Antibody Fv variants against a Thermococcus Cdc6 domain protein

Our target is a Cdc6 C-terminal domain-containing protein from Thermococcus.

Here is the target, whose residues carry no chain label: MPRRPKYPSEVKVAIPKEITVLYETPILEILLTKNEAEMAERIINHIKTNGRLWPDEWKVIIPTKSSRDIQLYYRTLKKLVSLGLIGRGKEGSFILSGELSRKLTVMIEKVNALIGGV

And here is our first parent sequence, its heavy (HC) and light (LC) chains each numbered sequentially: VH: QVQLQQSGPRLVRPSQTLSLTCAISGDSVSSTNSFWSWIRQSPSRGLEWLGRTFYDDGWHDDYAVSVKSRITVNPDTSRNQFTLQLNSVTPEDTALYYCARIGAGEDDPSNAFDYWGQGTLVTVSS VL: QSALTQPASVSGSPGQSITISCTGTSSDVVDMMLVSWYQQHPDKAPKVLLYEVSKRASGVSSRFSGSKSGNTASLTISGLQAEDQADYHCSSLDFDGTQVFGGGTKLTVL

The predicted pose of the binder on its target:
């Protein structure tokens, strides 16, 4: 039986049909749903302030201890890992990750190669 | 009071689709952030969570990796129910199937299955 | 393999206290602060006893209590009674936002 994955194999994103709308939209709202983007900001700001996120710290991040916020927290956390905005640290913790930035840099390089650096 | 009433066939042949229905009273399947799950039980595997559907700014679903390629959980708001479809079944899918709720109210136990259906024993056999 | 490990069986005599453990196999898979416990009598659906480690569901006797130490949650039943003979399951939320169950523990009242 295959090992249970820690994060999704894909994340669906919405791409606006006009490029101007795309670059004016906050990155989290491009990558995530509205509710997920709000939770992601809480998670990322916590890591920026404290250096990392520990497994039991969801209690200080979520607005309520409801099933809604608990489930949204974990769903969002999983997507942030899959996107490469956060990564696993030591002892089950989470830290910021540059993996998405590196992937986007490769895409920039591909565009420049296509059009000759215009 | 919330009640979950299951229905569906008890015998399914290998390679066919197992389909079960869970009718809800005392709550709405579209109640924001209530989670509607299917869980099965067998002697060899104990309780095994299969998947869920829920509404929160649109419909969402999550599935256990062990069945992800074969499972669909669908809400039906007009009948206030949700369904399990498990495709391409084998004898290893023989189990007692439950539907269960995680409620979203302030007085509901957080992240706990507080209401369960009565169970449906499904046998997969030729 | 389940991400939550329970003993297969425990036993006790009426009036005694017993403890059932639920151990997470890895802290980056299961959140042990969200452990819930279920009682299941033969031919019946599970019934929630505890949630968030130690909170009792409505109508659950104070004889049922929960605790956590490190990566192990515990269900304690004090003043053991014949009707406590049942299967007991722990559950929690894993990292990917889905539910997991322990393998279950059969409690025998001697």
């Amino acid at each position: 039986m295959p090992r249970r994955p820690k994060y999704p194999s894909e994340v669906k994103v919405a791409i606006p049909k006009e490029i101007t709308v795309l670059y004016e939209t906050p990155i989290l709202e491009i990558l995530l749903t509205k509710n997920e983007a709000e939770m992601a900001e809480r998670i990322i700001n916590h890591i920026k302030t404290n250096g990392r996120l520990w497994p039991d710290e969801w209690k200080v991040i979520i607005p309520t201890k409801s099933s809604r916020d608990i489930q949204l927290y974990y769903r969002t956390l999983k997507k942030l890992v899959s996107l490469g905005l956060i990564g696993r640290g030591k002892e089950g913790s989470f830290i910021l990750s540059g993996e998405l930035s590196r992937k986007l840099t490769v895409m920039i390089e591909k565009v420049n190669a296509l059009i000759g650096g215009v | 009071q919330v009640q979950l009433q299951q229905s569906g066939p008890r015998l399914v042949r290998p390679s066919q689709t197992l389909s079960l229905t869970c009718a809800i009273s005392g709550d709405s399947v579209s109640s924001t952030n209530s989670f509607w799950s299917w869980i099965r039980q067998s002697p060899s595997r104990g309780l095994e969570w299969l998947g869920r559907t829920f509404y929160d700014d649109g419909w969402h679903d999550d599935y256990a990796v062990s069945v992800k390629s074969r499972i669909t959980v669908n809400p039906d708001t007009s009948r206030n129910q949700f369904t399990l479809q498990l495709n391409s079944v084998t004898p290893e899918d023989t189990a007692l199937y439950y539907c269960a709720r995680i409620g979203a109210g302030e007085d509901d136990p957080s992240n706990a299955f507080d209401y369960w259906g009565q169970g449906t024993l499904v046998t997969v056999s030729s | 393999q389940s991400a939550l490990t329970q003993p297969a069986s425990v036993s006790g005599s009426p009036g005694q206290s017993i403890t059932i453990s639920c151990t997470g196999t890895s802290s980056d898979v299961v959140d042990m602060m969200l452990v819930s416990w279920y009682q299941q009598h033969p031919d019946k659906a599970p019934k929630v006893l505890l949630y968030e480690v130690s909170k009792r569901a409505s109508g659950v006797s104070s004889r049922f209590s929960g605790s956590k130490s490190g990566n192990t949650a515990s269900l304690t039943i004090s003043g053991l009674q014949a009707e406590d003979q049942a299967d007991y399951h722990c559950s929690s939320l894993d990292f990917d936002g889905t539910q997991v169950f322990g393998g279950g523990t059969k409690l025998t009242v001697l």

Every structure, and every rise, fall or tie in binding, is a computational estimate rather than a measurement.

Trial 1. What HC N33S/G105D with LC L34P/D94H does, basically, is leave predicted binding about as it was. LC Leu34 rests against the target's Trp58 and Ile70, whereas proline only grazes Trp58. The pose shifts, and LC Asp31 loses its hydrogen bonds to Trp58 and Tyr74. HC Ser33 keeps the contact with Arg68, while HC Asp105 and LC His94 make no lasting contact. The contacts don't explain why the losses cost so little. We keep the parent sequence.

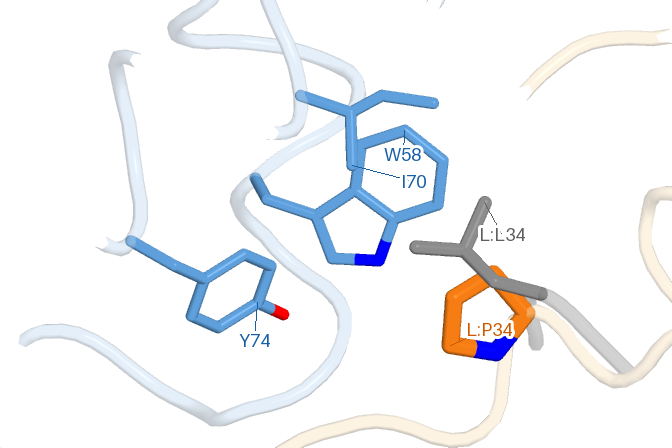
LC L34P is shown with target Trp58, Ile70 and Tyr74, the old side chain in gray, the new in orange and the target's residues in blue. These views use one predicted model apiece and draw its polar contacts as dashes; a bond that most other predictions lack is treated as absent in the text.

Trial 2. LC D96I appears to have essentially no effect on predicted binding. The aspartate, in CDR-L3, lies against Lys78, and the isoleucine lies against Tyr7 instead. Lys78 forms a salt bridge with HC Asp62, so this may be an even exchange of contacts. The mutation is not carried forward.

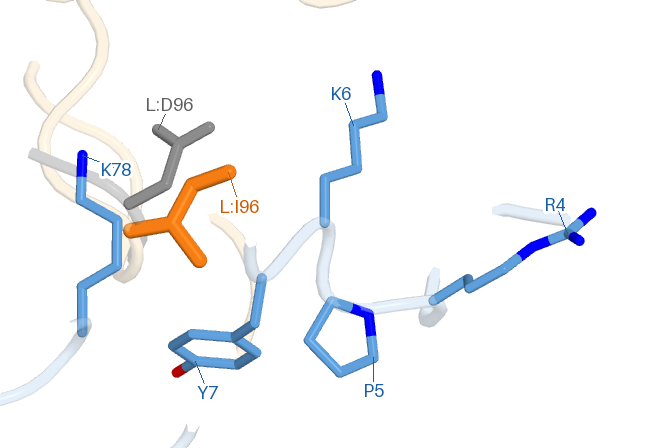
LC D96I is shown with target Pro5, Tyr7 and Lys78.

Trial 3. The variant with HC D57Y and LC Q99S shows reduced predicted binding. In the parent sequence, HC Asp57 brushes Lys34 and Asn35, and LC Gln99 brushes Gln71. The variant has no reliably modelled pose, so we can't trace the loss to a contact or to either mutation. Both are dropped.

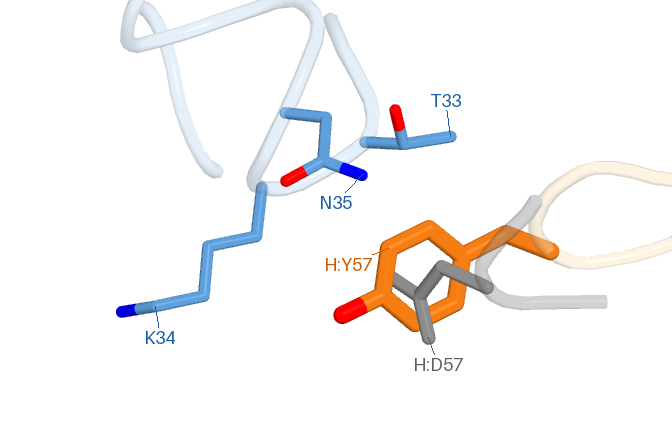
HC D57Y is shown with target Thr33, Lys34 and Asn35.

Trial 4. Carrying HC R52K and LC D94S, the binder is expected to attach about as firmly as before. HC Lys52 preserves the arginine's positive charge and its hydrogen bond to Gln71, which may be why the swap is tolerated. LC Ser94 gives up only a faint contact with Tyr74. The parent sequence stays.

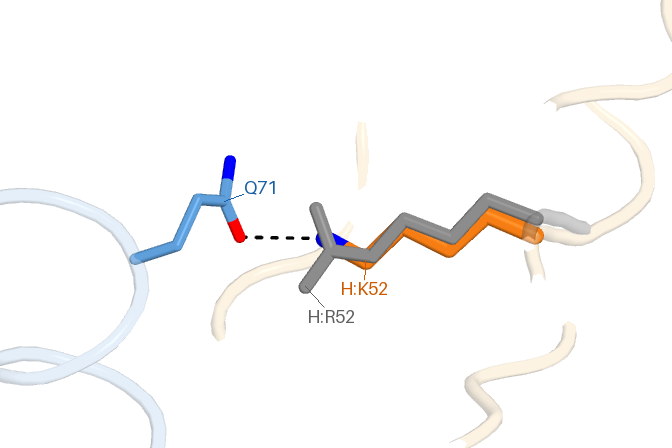
HC R52K is shown with target Gln71.

Trial 5. For LC D28G/D94W, the predicted effect on binding is favorable. LC Asp28 has a salt bridge and a backbone hydrogen bond with Arg88; glycine gives up both and just skims Pro55. LC Asp94 hardly reaches Tyr74, whereas tryptophan lies against Arg3 and Pro5, in a loop near the target's N terminus. Elsewhere, HC Asp57 bonds to the Lys34 backbone, HC His60 meets Arg75, and HC Asp62 pairs with Lys78. We can't divide the credit between the mutations, and both enter the parent sequence.

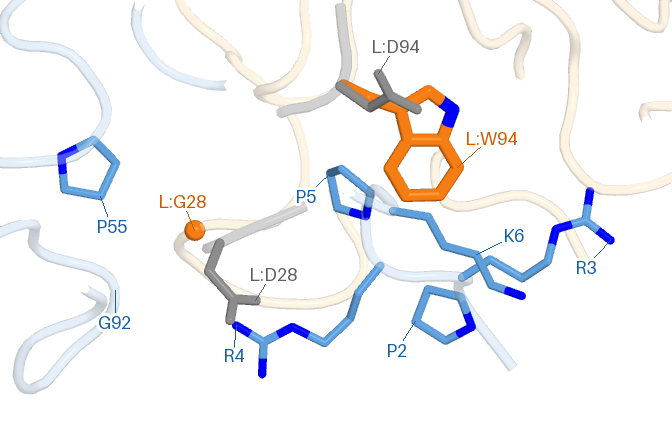
LC D28G/D94W is shown with target Arg3, Pro5 and Pro55.

Trial 6. When HC R52E/D57S is introduced into the parent sequence, predicted binding declines sharply. Beforehand, HC Arg52 hydrogen-bonds to Gln71, while HC Asp57 touches Thr33 and bonds to the Lys34 backbone. Afterward, there is no dependable pose to inspect. Since lysine is tolerated at HC 52, reversing the charge is a plausible cause, but the serine could matter too. Neither is kept.

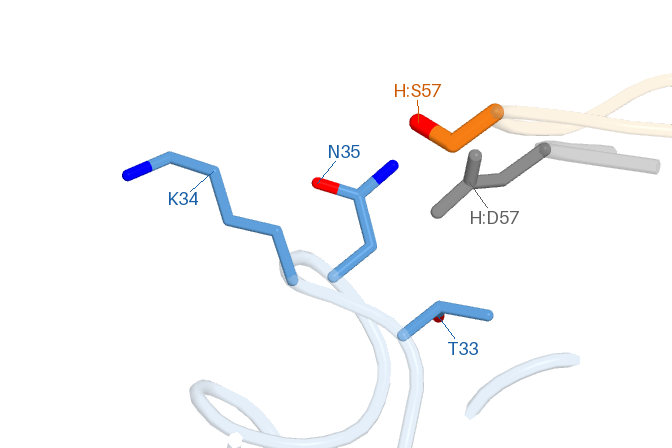
HC D57S is shown with target Thr33, Lys34 and Asn35.

Trial 7. What HC S110L does, basically, is give predicted binding a large boost. The serine, in CDR-H3, only skims Lys65, Ser66, Ser67 and Ile70. Leucine settles against Lys65, Ser66 and Ile70, where a target loop runs into a helix. A larger nonpolar side chain probably covers Ile70 and the carbon stretch of Lys65 better. The pose also shifts, with HC Phe54 moving from Arg75 to Gln71 and HC Arg52 losing its bond to Gln71. This single mutation earns the credit and joins the parent sequence.

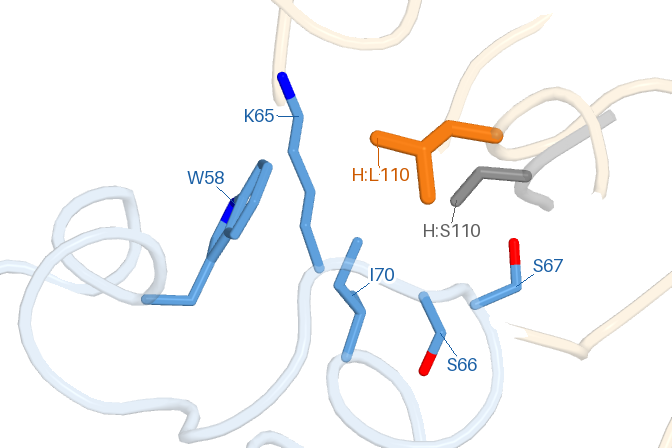
HC S110L is shown with target Lys65, Ser66, Ser67 and Ile70.

Trial 8. LC M33D appears to make no real difference to computed binding. The methionine, in CDR-L1, scarcely meets Lys59, whereas aspartate sits against it and forms a salt bridge. Pairing charges means stripping some water from both, which may cancel the benefit. The parent sequence is unchanged.

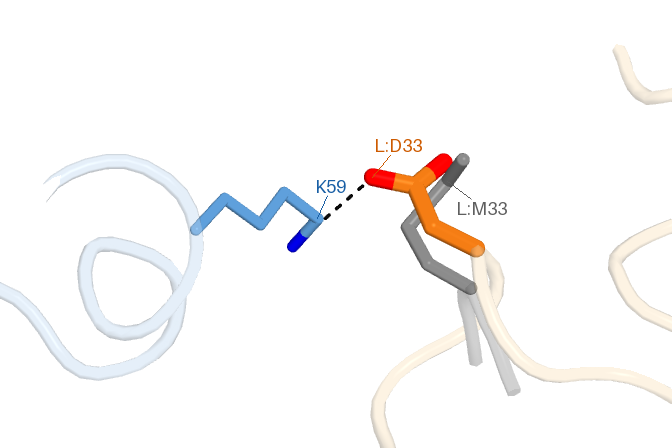
LC M33D is shown with target Lys59.

Trial 9. The variant with HC F35L/F54Y and LC M33D/F95Y shows improved predicted binding. HC Tyr54 keeps the phenylalanine's contact with Gln71 and adds a hydrogen bond to Arg75, as a hydroxyl allows. HC Leu35 loses most of the old ring's contact with Ser67, Arg68 and Gln71. LC Asp33 again pairs with Lys59, and LC Tyr95 stays on Pro55 and Asp56 but leaves Tyr74. LC M33D alone is neutral, so the bond to Arg75 is an appealing explanation, though nothing isolates it. All four enter the parent sequence.

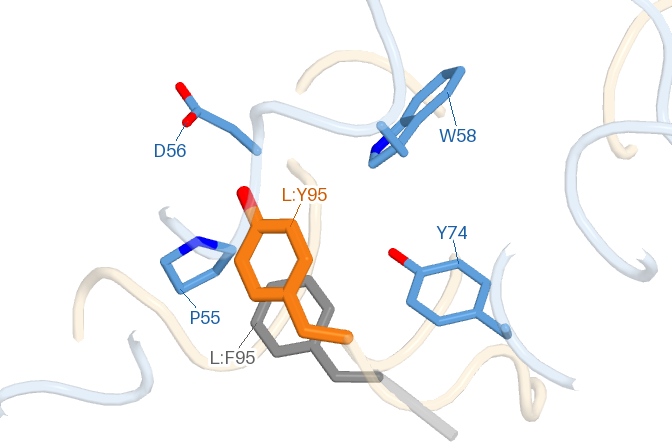
LC F95Y is shown with target Pro55, Asp56, Trp58 and Tyr74.

Trial 10. Carrying HC L35Q/D56W, the binder is expected to attach less firmly. HC Gln35 turns a light touch on Ser67 into a hydrogen bond to its backbone. HC Trp56 spreads over Asn35, Arg68 and Leu72, but holds Arg75 by a backbone hydrogen bond in place of the aspartate's salt bridge. HC Ala104 also loses its hold on Ser67 and Arg68. Those losses may outweigh the added contact, and we keep neither mutation.

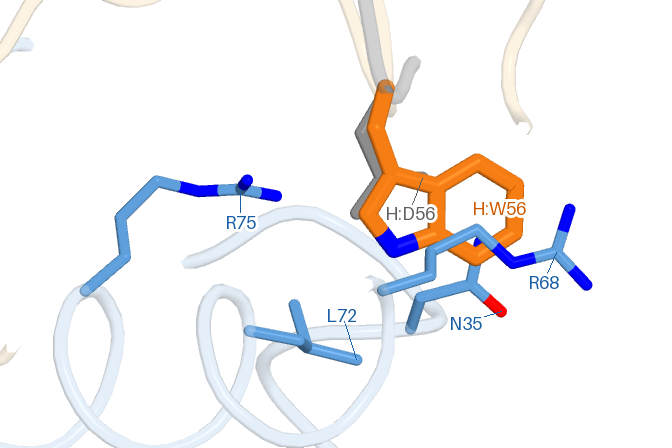
HC D56W is shown with target Asn35, Arg68, Leu72 and Arg75.

Trial 11. For HC D56E, the predicted effect on binding is neutral. Glutamate retains the contact with Arg68 and the salt bridge to Arg75, and adds a hydrogen bond to Asn35. Between these arginines, an acid of either length seems to serve. The parent sequence keeps its aspartate.

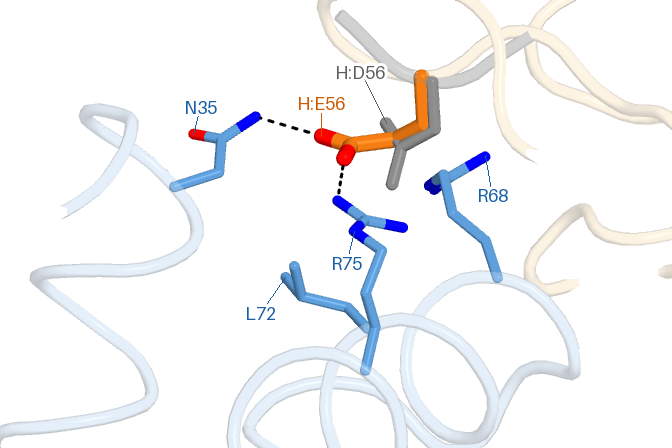
HC D56E is shown with target Asn35, Arg68 and Arg75.

Trial 12. When HC H60Y/L110P and LC D31N/L93V go into the parent sequence, modelled binding declines. HC Pro110 only grazes the Lys65 and Ile70 patch that leucine covers. LC Asn31 keeps the bond to Trp58 and adds one to Tyr74, but loses the salt bridge to Lys59. Meanwhile, HC Tyr60 gains a hydrogen bond to Glu36, and LC Val93 closes up to Tyr74. Given trial 7, losing HC Leu110 is the likeliest cause, though the others may contribute. All four are dropped.

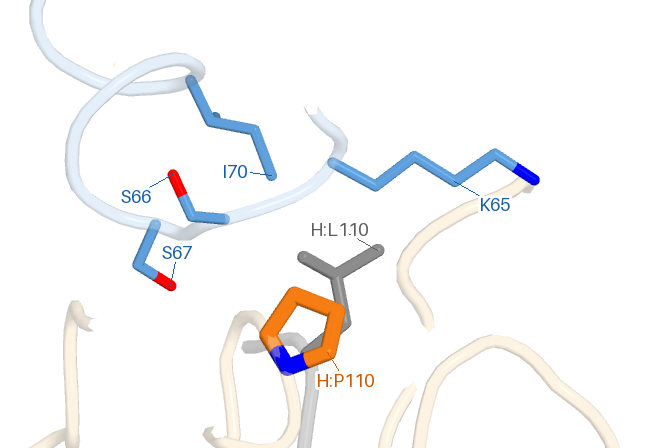
HC L110P is shown with target Lys65, Ser66, Ser67 and Ile70.

Trial 13. What LC Y95N does, basically, is leave predicted binding about where it was. The tyrosine lies against Pro55 and Asp56, while the smaller asparagine merely brushes Tyr74. So the ring seems dispensable, which argues against LC Tyr95 driving the gain in trial 9. The parent sequence stands.

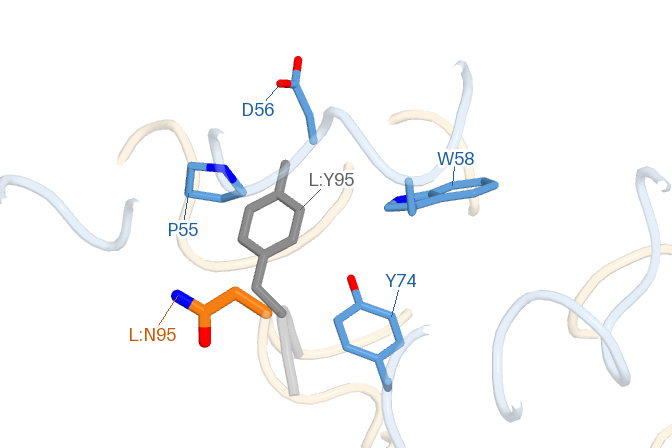
LC Y95N is shown with target Pro55, Asp56 and Tyr74.

Trial 14. HC H60Q/G105T appears to have little or no effect on computed binding. HC Gln60 rests on Arg75 as the histidine does, and HC Thr105, like the glycine, hardly reaches Ser66. Elsewhere, HC Asp57 gains hydrogen bonds to Thr33 and Asn35 while HC Asn33 loses its bond to Arg68, perhaps an even trade. Neither mutation is kept.

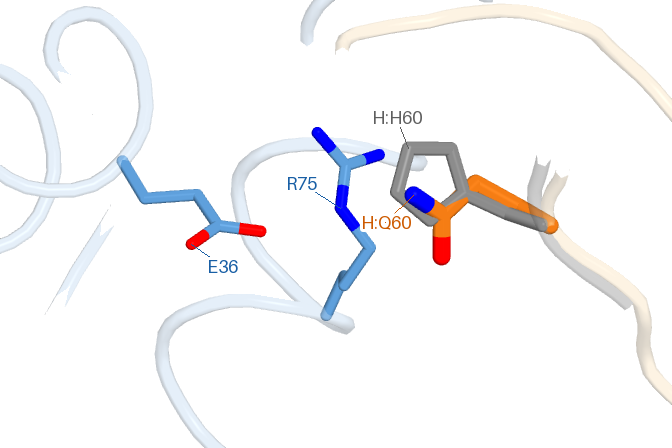
HC H60Q is shown with target Glu36 and Arg75.

Trial 15. The LC W94T variant shows essentially unchanged predicted binding. Threonine gives up the tryptophan's contact with Arg3 and only skims Tyr74. HC Leu35 now meets Gln71 and LC Tyr95 meets Trp58, which may compensate. Although the tryptophan comes from a favorable pair, this background doesn't seem to need it. We stay with the parent sequence.

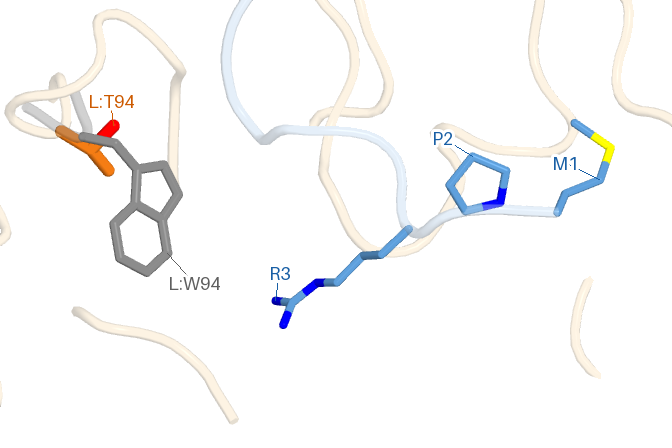
LC W94T is shown with target Met1, Pro2 and Arg3.

Trial 16. Carrying HC A104E and LC W94Y, the binder is predicted to attach less firmly. LC Tyr94 still lies against Arg3. HC Glu104, like the alanine, contacts Ser67 and Arg68, but its hydrogen bond with Arg68 is no longer backbone to backbone, and HC Glu106 leaves Thr64. Since LC 94 tolerates threonine, the likelier cause is a long, charged side chain disturbing the fit of CDR-H3, though that is not tested alone. Both are dropped.

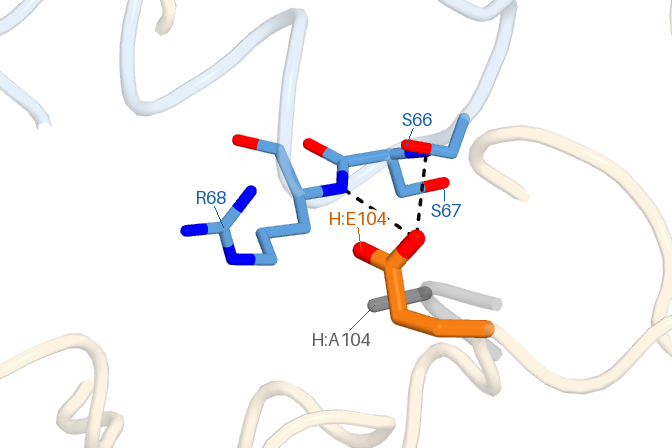
HC A104E is shown with target Ser66, Ser67 and Arg68.

Trial 17. For LC T98Y, the predicted effect on binding is neutral. The threonine hydrogen-bonds to Arg3; the longer tyrosine instead lies against Pro5 and Lys78 and bonds to Lys78. One set of contacts apparently substitutes for the other, and the parent sequence stays.

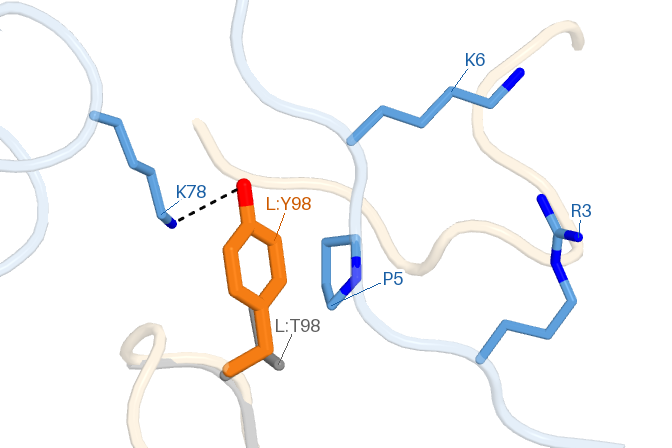
LC T98Y is shown with target Arg3, Pro5 and Lys78.

So the best design overall is the one from trial 9, predicted to bind far better than the start. It carries HC F35L/F54Y/S110L and LC D28G/M33D/D94W/F95Y.

Here is its sequence: VH: QVQLQQSGPRLVRPSQTLSLTCAISGDSVSSTNSLWSWIRQSPSRGLEWLGRTYYDDGWHDDYAVSVKSRITVNPDTSRNQFTLQLNSVTPEDTALYYCARIGAGEDDPLNAFDYWGQGTLVTVSS VL: QSALTQPASVSGSPGQSITISCTGTSSGVVDMDLVSWYQQHPDKAPKVLLYEVSKRASGVSSRFSGSKSGNTASLTISGLQAEDQADYHCSSLWYDGTQVFGGGTKLTVL

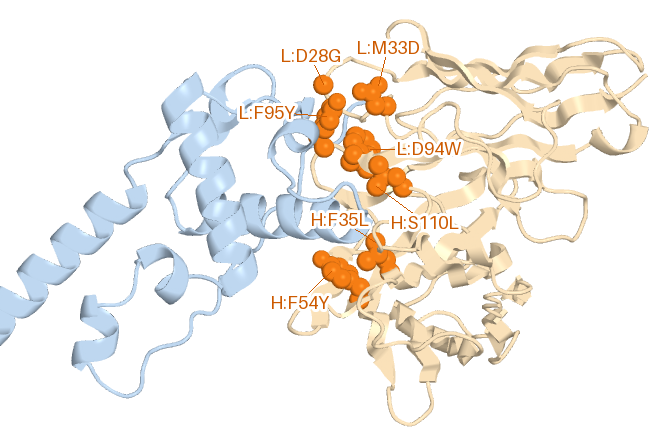
The whole final complex is shown with the target in pale blue, the binder in pale orange and the side chains that differ from the start as orange spheres.

What, then, does this target want? Most clearly, the predictions favor a sizeable nonpolar side chain, here leucine, at HC 110, against Lys65, Ser66 and Ile70. Nearby, they appear to favor a small residue at HC 104, its backbone bonded to that of Arg68.

Along the target's helix, the favored design has arginine at HC 52 for Gln71, with lysine tolerated in the starting background. It has tyrosine at HC 54 and an acid at HC 56 for Arg75, and HC Asp62 for Lys78. On the other side, LC Asp31 and LC Leu34 meet Trp58, and LC Asp31 and LC Asp33 pair with Lys59. CDR-L3 reaches the target's N-terminal loop, but single mutations at LC 94, 95, 96 and 98 hardly move the predictions.

The predictions lean against proline at HC 110, glutamate at HC 52 or HC 104, tryptophan at HC 56, and replacing HC Asp57. Each of those comes with other mutations, so each is only a suspect. And an extra salt bridge or hydrogen bond, as with LC M33D or HC D56E, need not improve predicted binding by itself.